# Nanobody designs against 2-iminobutanoate/2-iminopropanoate deaminase

The target was 2-iminobutanoate/2-iminopropanoate deaminase from Pseudomonadota.

Target sequence: MTTPHLSPSLRADNLVFTSGQLAFDETGVINGDIGEQTRVVIARLQQVLRPHGLDLQDIVKTTVFITNSDDFLAFNEAYAQAFGAHKPTRSTVIAGLAATNALVEIEAIAQVRI

Starting nanobody, numbered sequentially: EVQLVESGGGLVQPGGSLTLSCAASGSPISDYIMAWYRQAPGKKRELVAGISKNGKTHYMDSVKGRFTISRDNAKNSVYLQMNSLRAEDTAVYYCAAILLSSDRSEFFYWGQGTLVTVSS

All structures and outcomes were computed rather than measured, and real binding may differ.

## Glu106→Leu

Glu106→Leu in CDR3 was predicted to be damaging. The glutamate had formed a salt bridge with target Arg90, hydrogen-bonded to Thr92 and rested against Phe72. Leucine can make neither polar bond, which may explain why no reliable pose emerged. The starting sequence remained the working design.

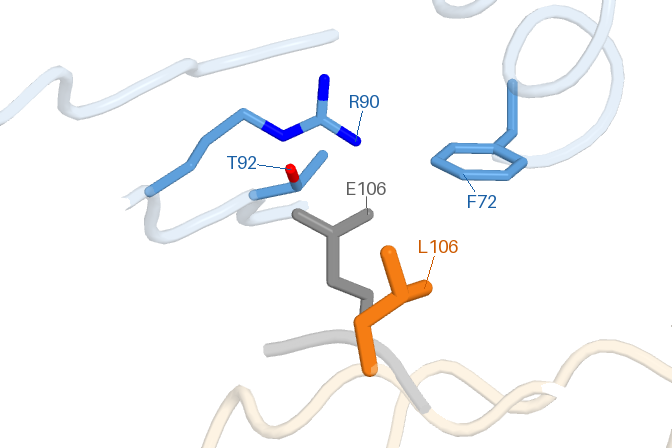
Glu106→Leu, with the old side chain gray, the new one orange and target Phe72, Arg90 and Thr92 blue. Here and below, any dashes link polar atoms that lie close in one sampled model; the text goes by what most predictions agree on, which may be fewer bonds.

## Ile33→Phe, Leu100→Tyr and Glu106→Leu

Combining Ile33→Phe in CDR1 with Leu100→Tyr and Glu106→Leu in CDR3 reduced predicted binding. All three original residues had contacted target Phe72. The new pose was uncertain, and since Leu106 was unfavorable alone, the aromatic replacements could not be judged.

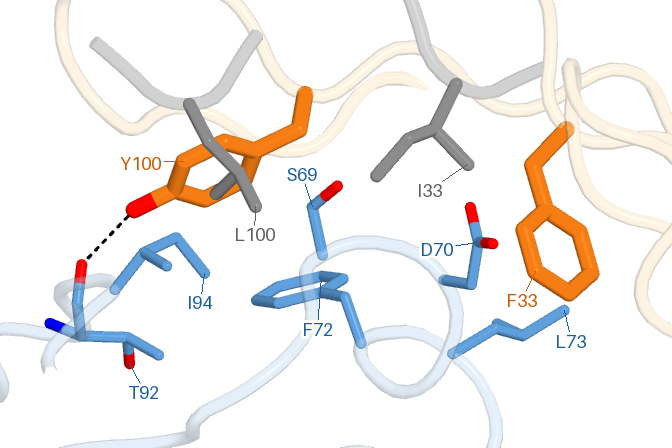
Ile33→Phe and Leu100→Tyr with target Ser69, Asp70, Phe72, Leu73, Thr92 and Ile94.

## Lys56→Asn and Phe108→Val

Lys56→Asn in CDR2 with Phe108→Val in CDR3 was predicted to be harmful. The lysine had lain against target Asp70, and the phenylalanine against target Phe72. Shorter side chains may have fallen short of both, although no dependable pose confirmed this.

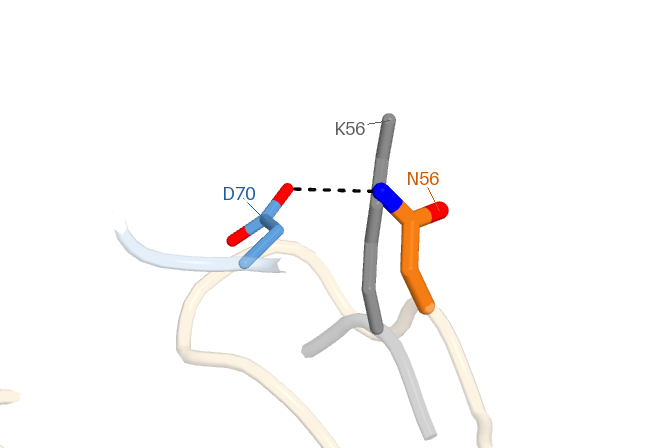
Lys56→Asn beside target Asp70.

## Gly50→Tyr and His58→Tyr

The CDR2 pair Gly50→Tyr and His58→Tyr reduced predicted binding. The glycine had grazed target Leu73, while the histidine had contacted Leu73 and Ala74 and hydrogen-bonded to Glu77. A ring replacing glycine may have crowded this target helix, but the arrangement was unresolved.

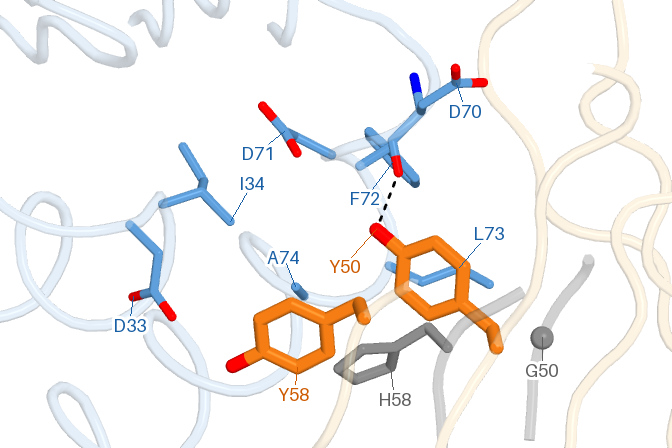
Gly50→Tyr and His58→Tyr with target Asp33, Ile34 and Asp70 through Ala74.

## Ala35→Phe, Ile98→Phe and Leu100→Ser

A design carrying Ala35→Phe in CDR1 with Ile98→Phe and Leu100→Ser in CDR3 had reduced predicted binding. The alanine had touched target Leu73, and both CDR3 residues target Phe72. Adding two rings while removing leucine may have spoiled this hydrophobic fit; the nanobody could not be placed reliably.

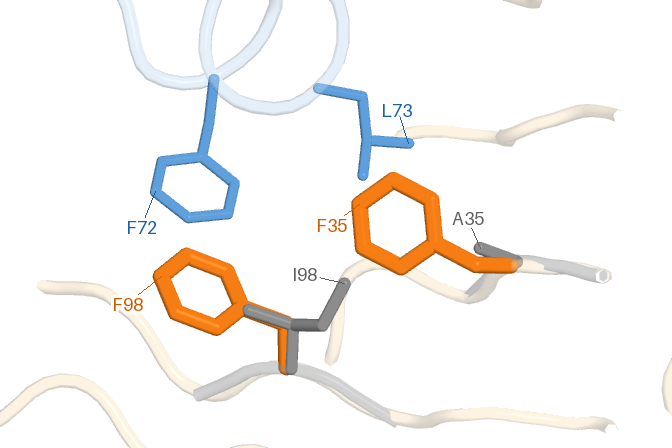
Ala35→Phe and Ile98→Phe overlaid on the earlier pose, with target Phe72 and Leu73.

## Asn54→Lys and Phe108→Glu

Asn54→Lys in CDR2 with Phe108→Glu was predicted to be tolerated. Lysine, like asparagine, only brushed target Asp70. Glutamate gave up the contact with target Phe72, and binder Ala35 lost its packing against target Leu73. The contacts did not explain why these losses had no evident cost. Neither edit was kept.

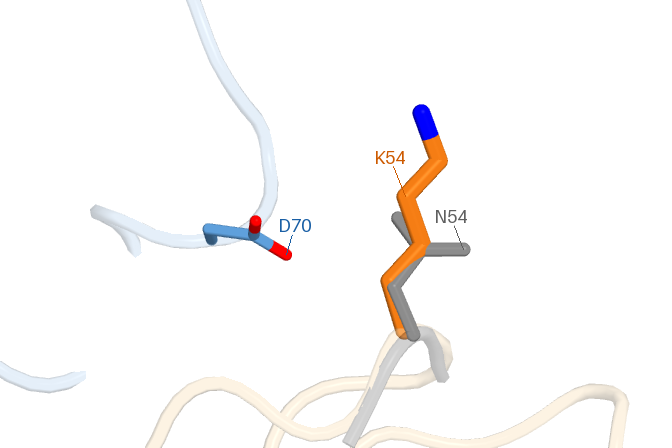
Asn54→Lys beside target Asp70.

## Ser105→Thr

Ser105→Thr in CDR3 left predicted binding essentially unchanged. Serine had no consistent partner, whereas threonine, larger by a methyl group, reached target Ser91. That contact apparently added little, and the edit was not retained.

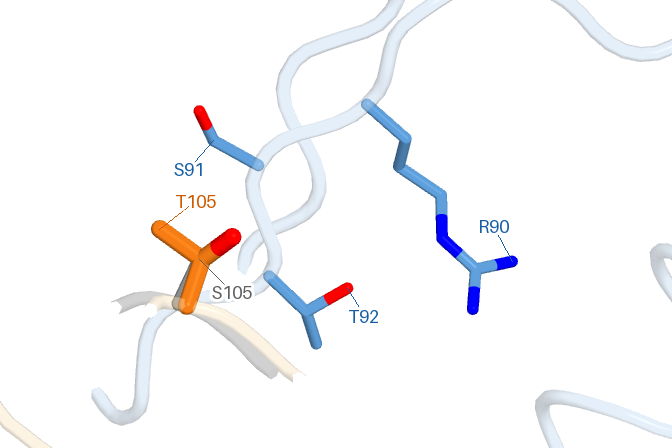
Ser105→Thr with target Arg90, Ser91 and Thr92.

## Ser52→Lys

In CDR2, Ser52→Lys was predicted to be damaging. Serine had hydrogen-bonded to target Asp70. Although lysine complements that residue's charge, the pose became uncertain, perhaps because a long, charged chain fitted poorly so close to the target helix.

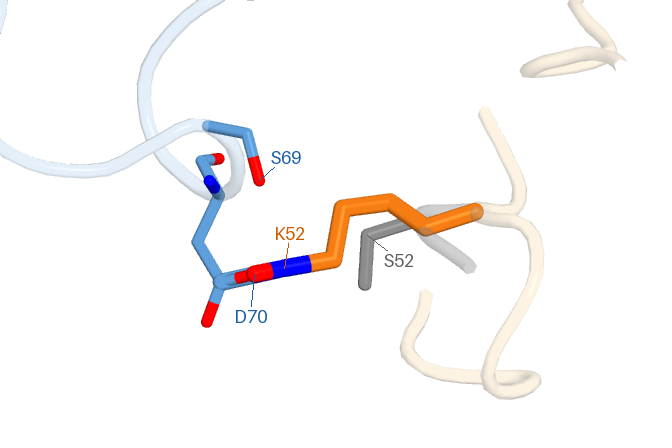
Ser52→Lys near target Ser69 and Asp70.

## Ile33→Arg and Ser105→Arg

Together, Ile33→Arg and Ser105→Arg reduced predicted binding. The isoleucine had sat against target Phe72 and Leu73, while the serine had no stable contact. A charge on that hydrophobic patch was a plausible cause, but there was no trustworthy pose to inspect.

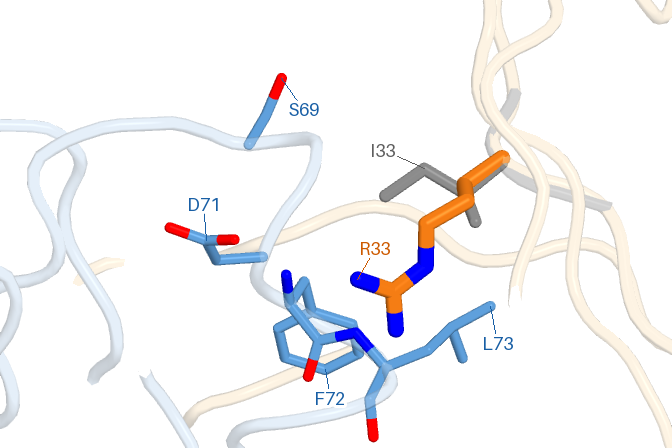
Ile33→Arg overlaid on the earlier pose, with target Ser69, Asp71, Phe72 and Leu73.

## Asn54→Arg and His58→Tyr

Asn54→Arg with His58→Tyr was predicted to be advantageous, and both entered the working design. Where asparagine had scarcely reached target Asp70, arginine formed a salt bridge with it and a hydrogen bond to Asn68. Tyrosine kept the packing against target Leu73 and Ala74 but lost the bond to Glu77, and binder Ala35 loosened from target Leu73.

Neither edit was tested alone. The acceptance of Tyr58 did suggest that Tyr50 had been the liability in the earlier pair.

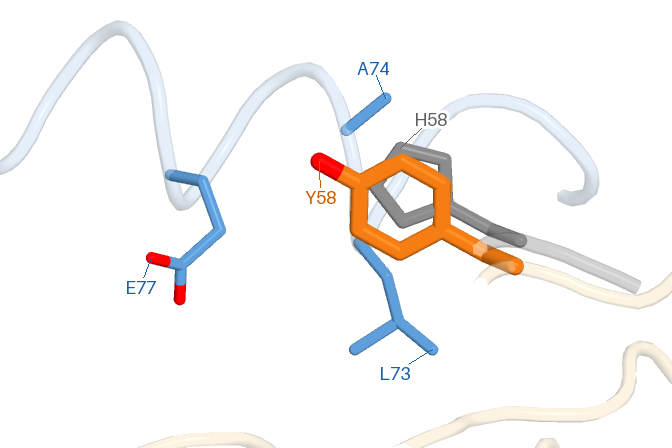
His58→Tyr with target Leu73, Ala74 and Glu77.

## Ile51→Tyr

Ile51→Tyr in CDR2 was predicted to be harmless but was not kept. Both residues only skimmed target Leu73. Binder Ala35 regained its contact with that leucine while framework Met60 lost its own with target Glu77, possibly an even exchange.

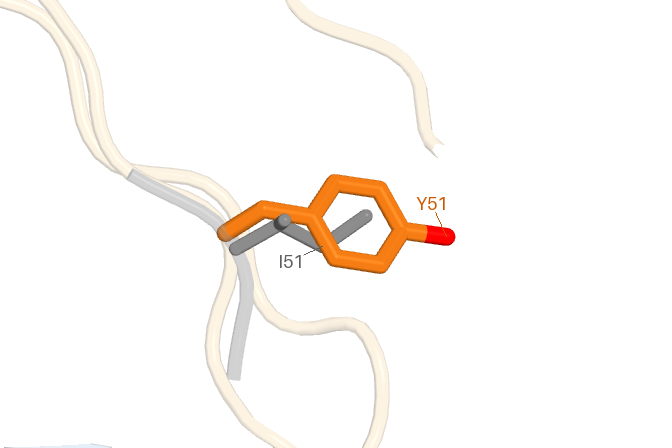
Ile51→Tyr, with no target residue near enough to draw.

## Ile33→Tyr and Tyr58→Phe

The pairing of Ile33→Tyr with Tyr58→Phe was predicted to be harmful. The isoleucine had covered target Phe72 and Leu73, and the tyrosine Leu73 and Ala74. Without a well-defined pose, extra bulk at position 33 and the missing hydroxyl at 58 both remained possible causes.

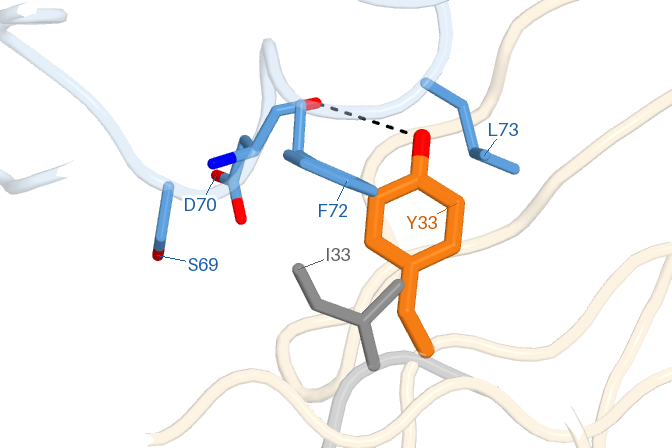
Ile33→Tyr with target Ser69, Asp70, Phe72 and Leu73.

## Asp31→Asn, Arg54→Asn and Thr57→Pro

After Asp31→Asn in CDR1 with Arg54→Asn and Thr57→Pro in CDR2, predicted binding was about the same. Positions 31 and 57 had no lasting target contact before or after. The arginine's bonds to target Asn68 and Asp70 disappeared, as did a salt bridge from binder Lys56 to target Asp71. These links seemed dispensable, unless the other edits compensated. The working design stayed as it was.

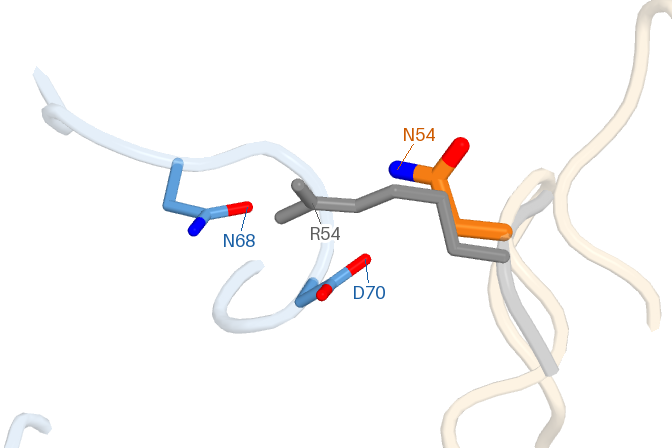
Arg54→Asn with target Asn68 and Asp70.

## Ala35→Leu and Arg54→Pro

With Ala35→Leu and Arg54→Pro, predicted binding was greatly reduced. The alanine had lightly touched target Leu73, and the arginine had bonded to target Asn68 and Asp70. Because losing those bonds had just been tolerated, crowding by leucine or distortion of CDR2 by proline seemed likelier explanations. The pose was too uncertain to distinguish them.

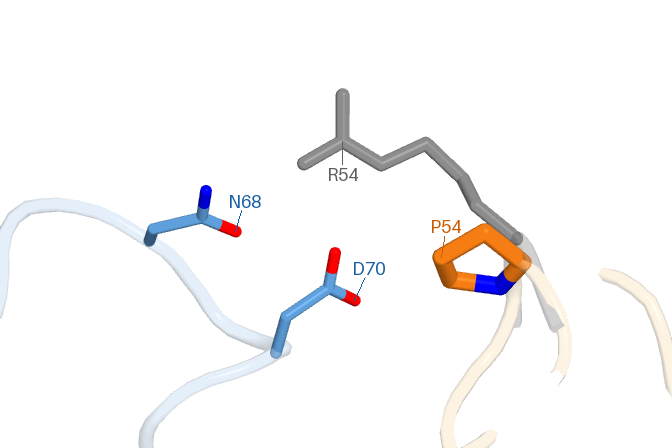
Arg54→Pro with target Asn68 and Asp70.

## Leu100→Asp

Leu100→Asp was predicted to be damaging. Leucine had rested on target Phe72, whereas aspartate made only a glancing contact with Ser69. Binder Met60 also came away from target Glu77. A short, charged side chain was probably a poor substitute for a nonpolar one beside the aromatic ring.

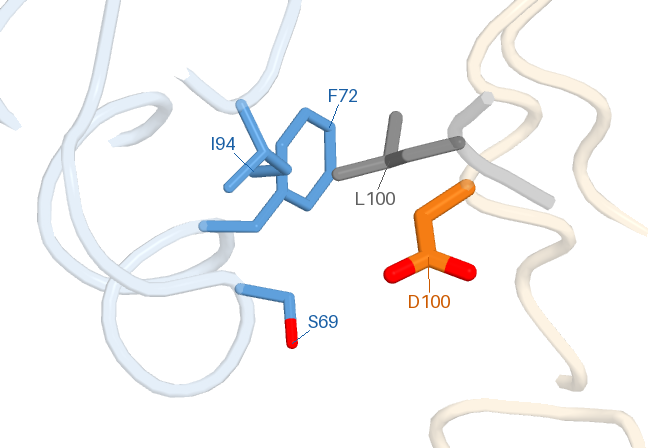
Leu100→Asp with target Ser69, Phe72 and Ile94.

## Arg104→Gly

Arg104→Gly in CDR3 greatly improved predicted binding and joined the working design. Arginine had hardly touched target Thr92, but glycine formed a backbone-to-backbone hydrogen bond with it. Being flexible and lacking a side chain, glycine may have let the loop settle against this target strand.

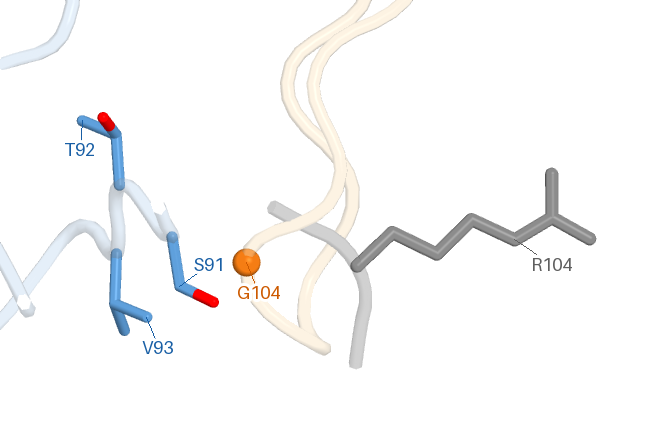
Arg104→Gly with target Ser91, Thr92 and Val93.

## Ser52→Arg and Ser102→Tyr

Ser52→Arg, combined with Ser102→Tyr in CDR3, was predicted to be severely harmful. Ser52 had hydrogen-bonded to target Asp70, while Ser102 had only grazed target Val93. No convincing pose remained. The result echoed that for lysine at position 52, although Tyr102 could also have been responsible.

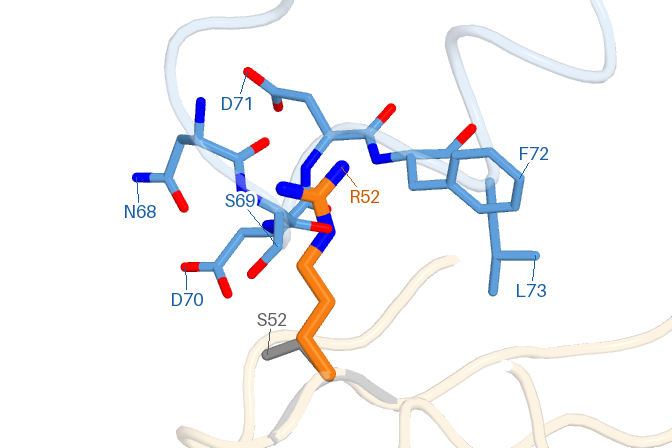
Ser52→Arg overlaid on the earlier pose, with target Asn68 through Leu73.

## Ser52→Tyr, Ser102→Pro and Phe108→Trp

When Ser52→Tyr, Ser102→Pro and Phe108→Trp were made together, predicted binding improved, and all three were carried forward. Tyrosine lay across target Ser69, Asp70 and Leu73 and hydrogen-bonded to the backbone of the latter two. Proline stayed at the fringe of target Val93, tryptophan preserved the contact with target Phe72, and binder Lys56 lost its salt bridge to target Asp71.

Tyr52 showed the clearest change in contacts, but its contribution was not isolated. Its accommodation suggested that any difficulty with lysine or arginine there arose from charge or shape rather than size alone.

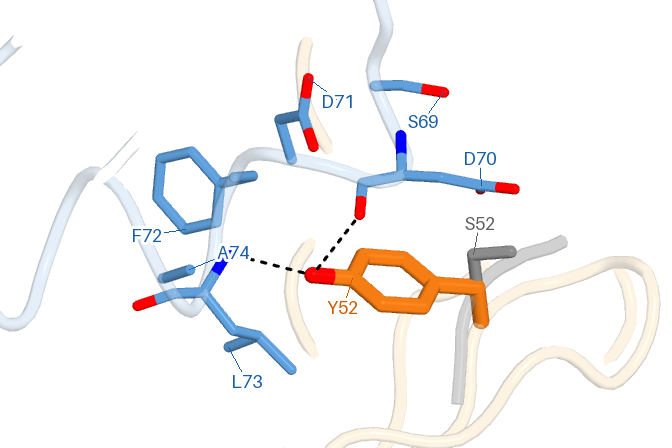
Ser52→Tyr with target Ser69 through Ala74.

## Glu106→Lys

Glu106→Lys sharply reduced predicted binding and left the pose unresolved. The glutamate had still been salt-bridged to target Arg90 and hydrogen-bonded to Thr92. Lysine presumably replaced attraction to the arginine with repulsion. Together with the leucine result, this pointed to a need for an acidic residue here.

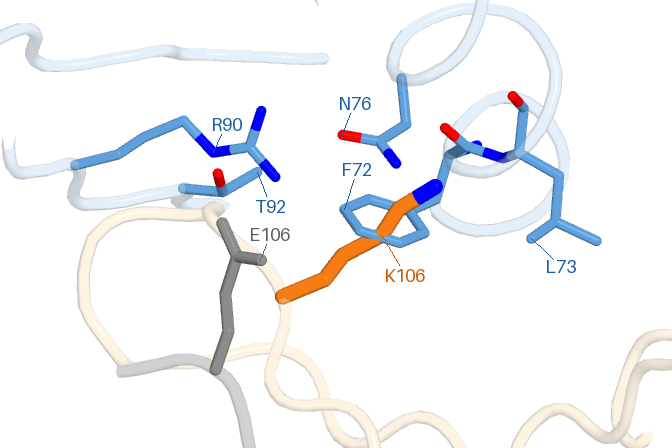
Glu106→Lys overlaid on the earlier pose, with target Phe72, Leu73, Asn76, Arg90 and Thr92.

## Final design and target preferences

The best design carried Ser52→Tyr, Asn54→Arg, His58→Tyr, Ser102→Pro, Arg104→Gly and Phe108→Trp. Its predicted binding was greatly improved over the start, and its interface was modelled with confidence.

Final sequence: EVQLVESGGGLVQPGGSLTLSCAASGSPISDYIMAWYRQAPGKKRELVAGIYKRGKTYYMDSVKGRFTISRDNAKNSVYLQMNSLRAEDTAVYYCAAILLSPDGSEFWYWGQGTLVTVSS

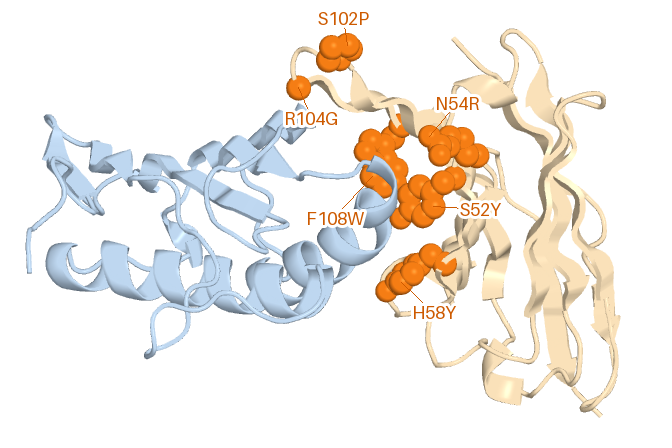
The final complex, with the target pale blue, the binder pale orange and side chains that differ from the start as orange spheres.

The predictions favored a nonpolar surface around target Phe72 and Leu73, supplied by binder Ile33, Ile98, Leu100 and Trp108, although the contact from position 108 did not appear essential. Along the neighboring target strand, they favored glutamate at binder position 106 to engage Arg90 and Thr92, and glycine at 104 for a backbone bond to Thr92. Tyrosines at binder positions 52 and 58, each introduced alongside other edits, lay against the target helix, flanked by Lys56 at target Asp70 and framework Leu47 and Met60 at target Glu77. Binder Arg54 was not among the final contacts.

The clearest changes to avoid, according to the predictions, were removing or reversing the charge at binder position 106, aspartate at 100 and lysine at 52. Larger residues at 33, 35 and 50 also appeared unfavorable, but were tested only in combination.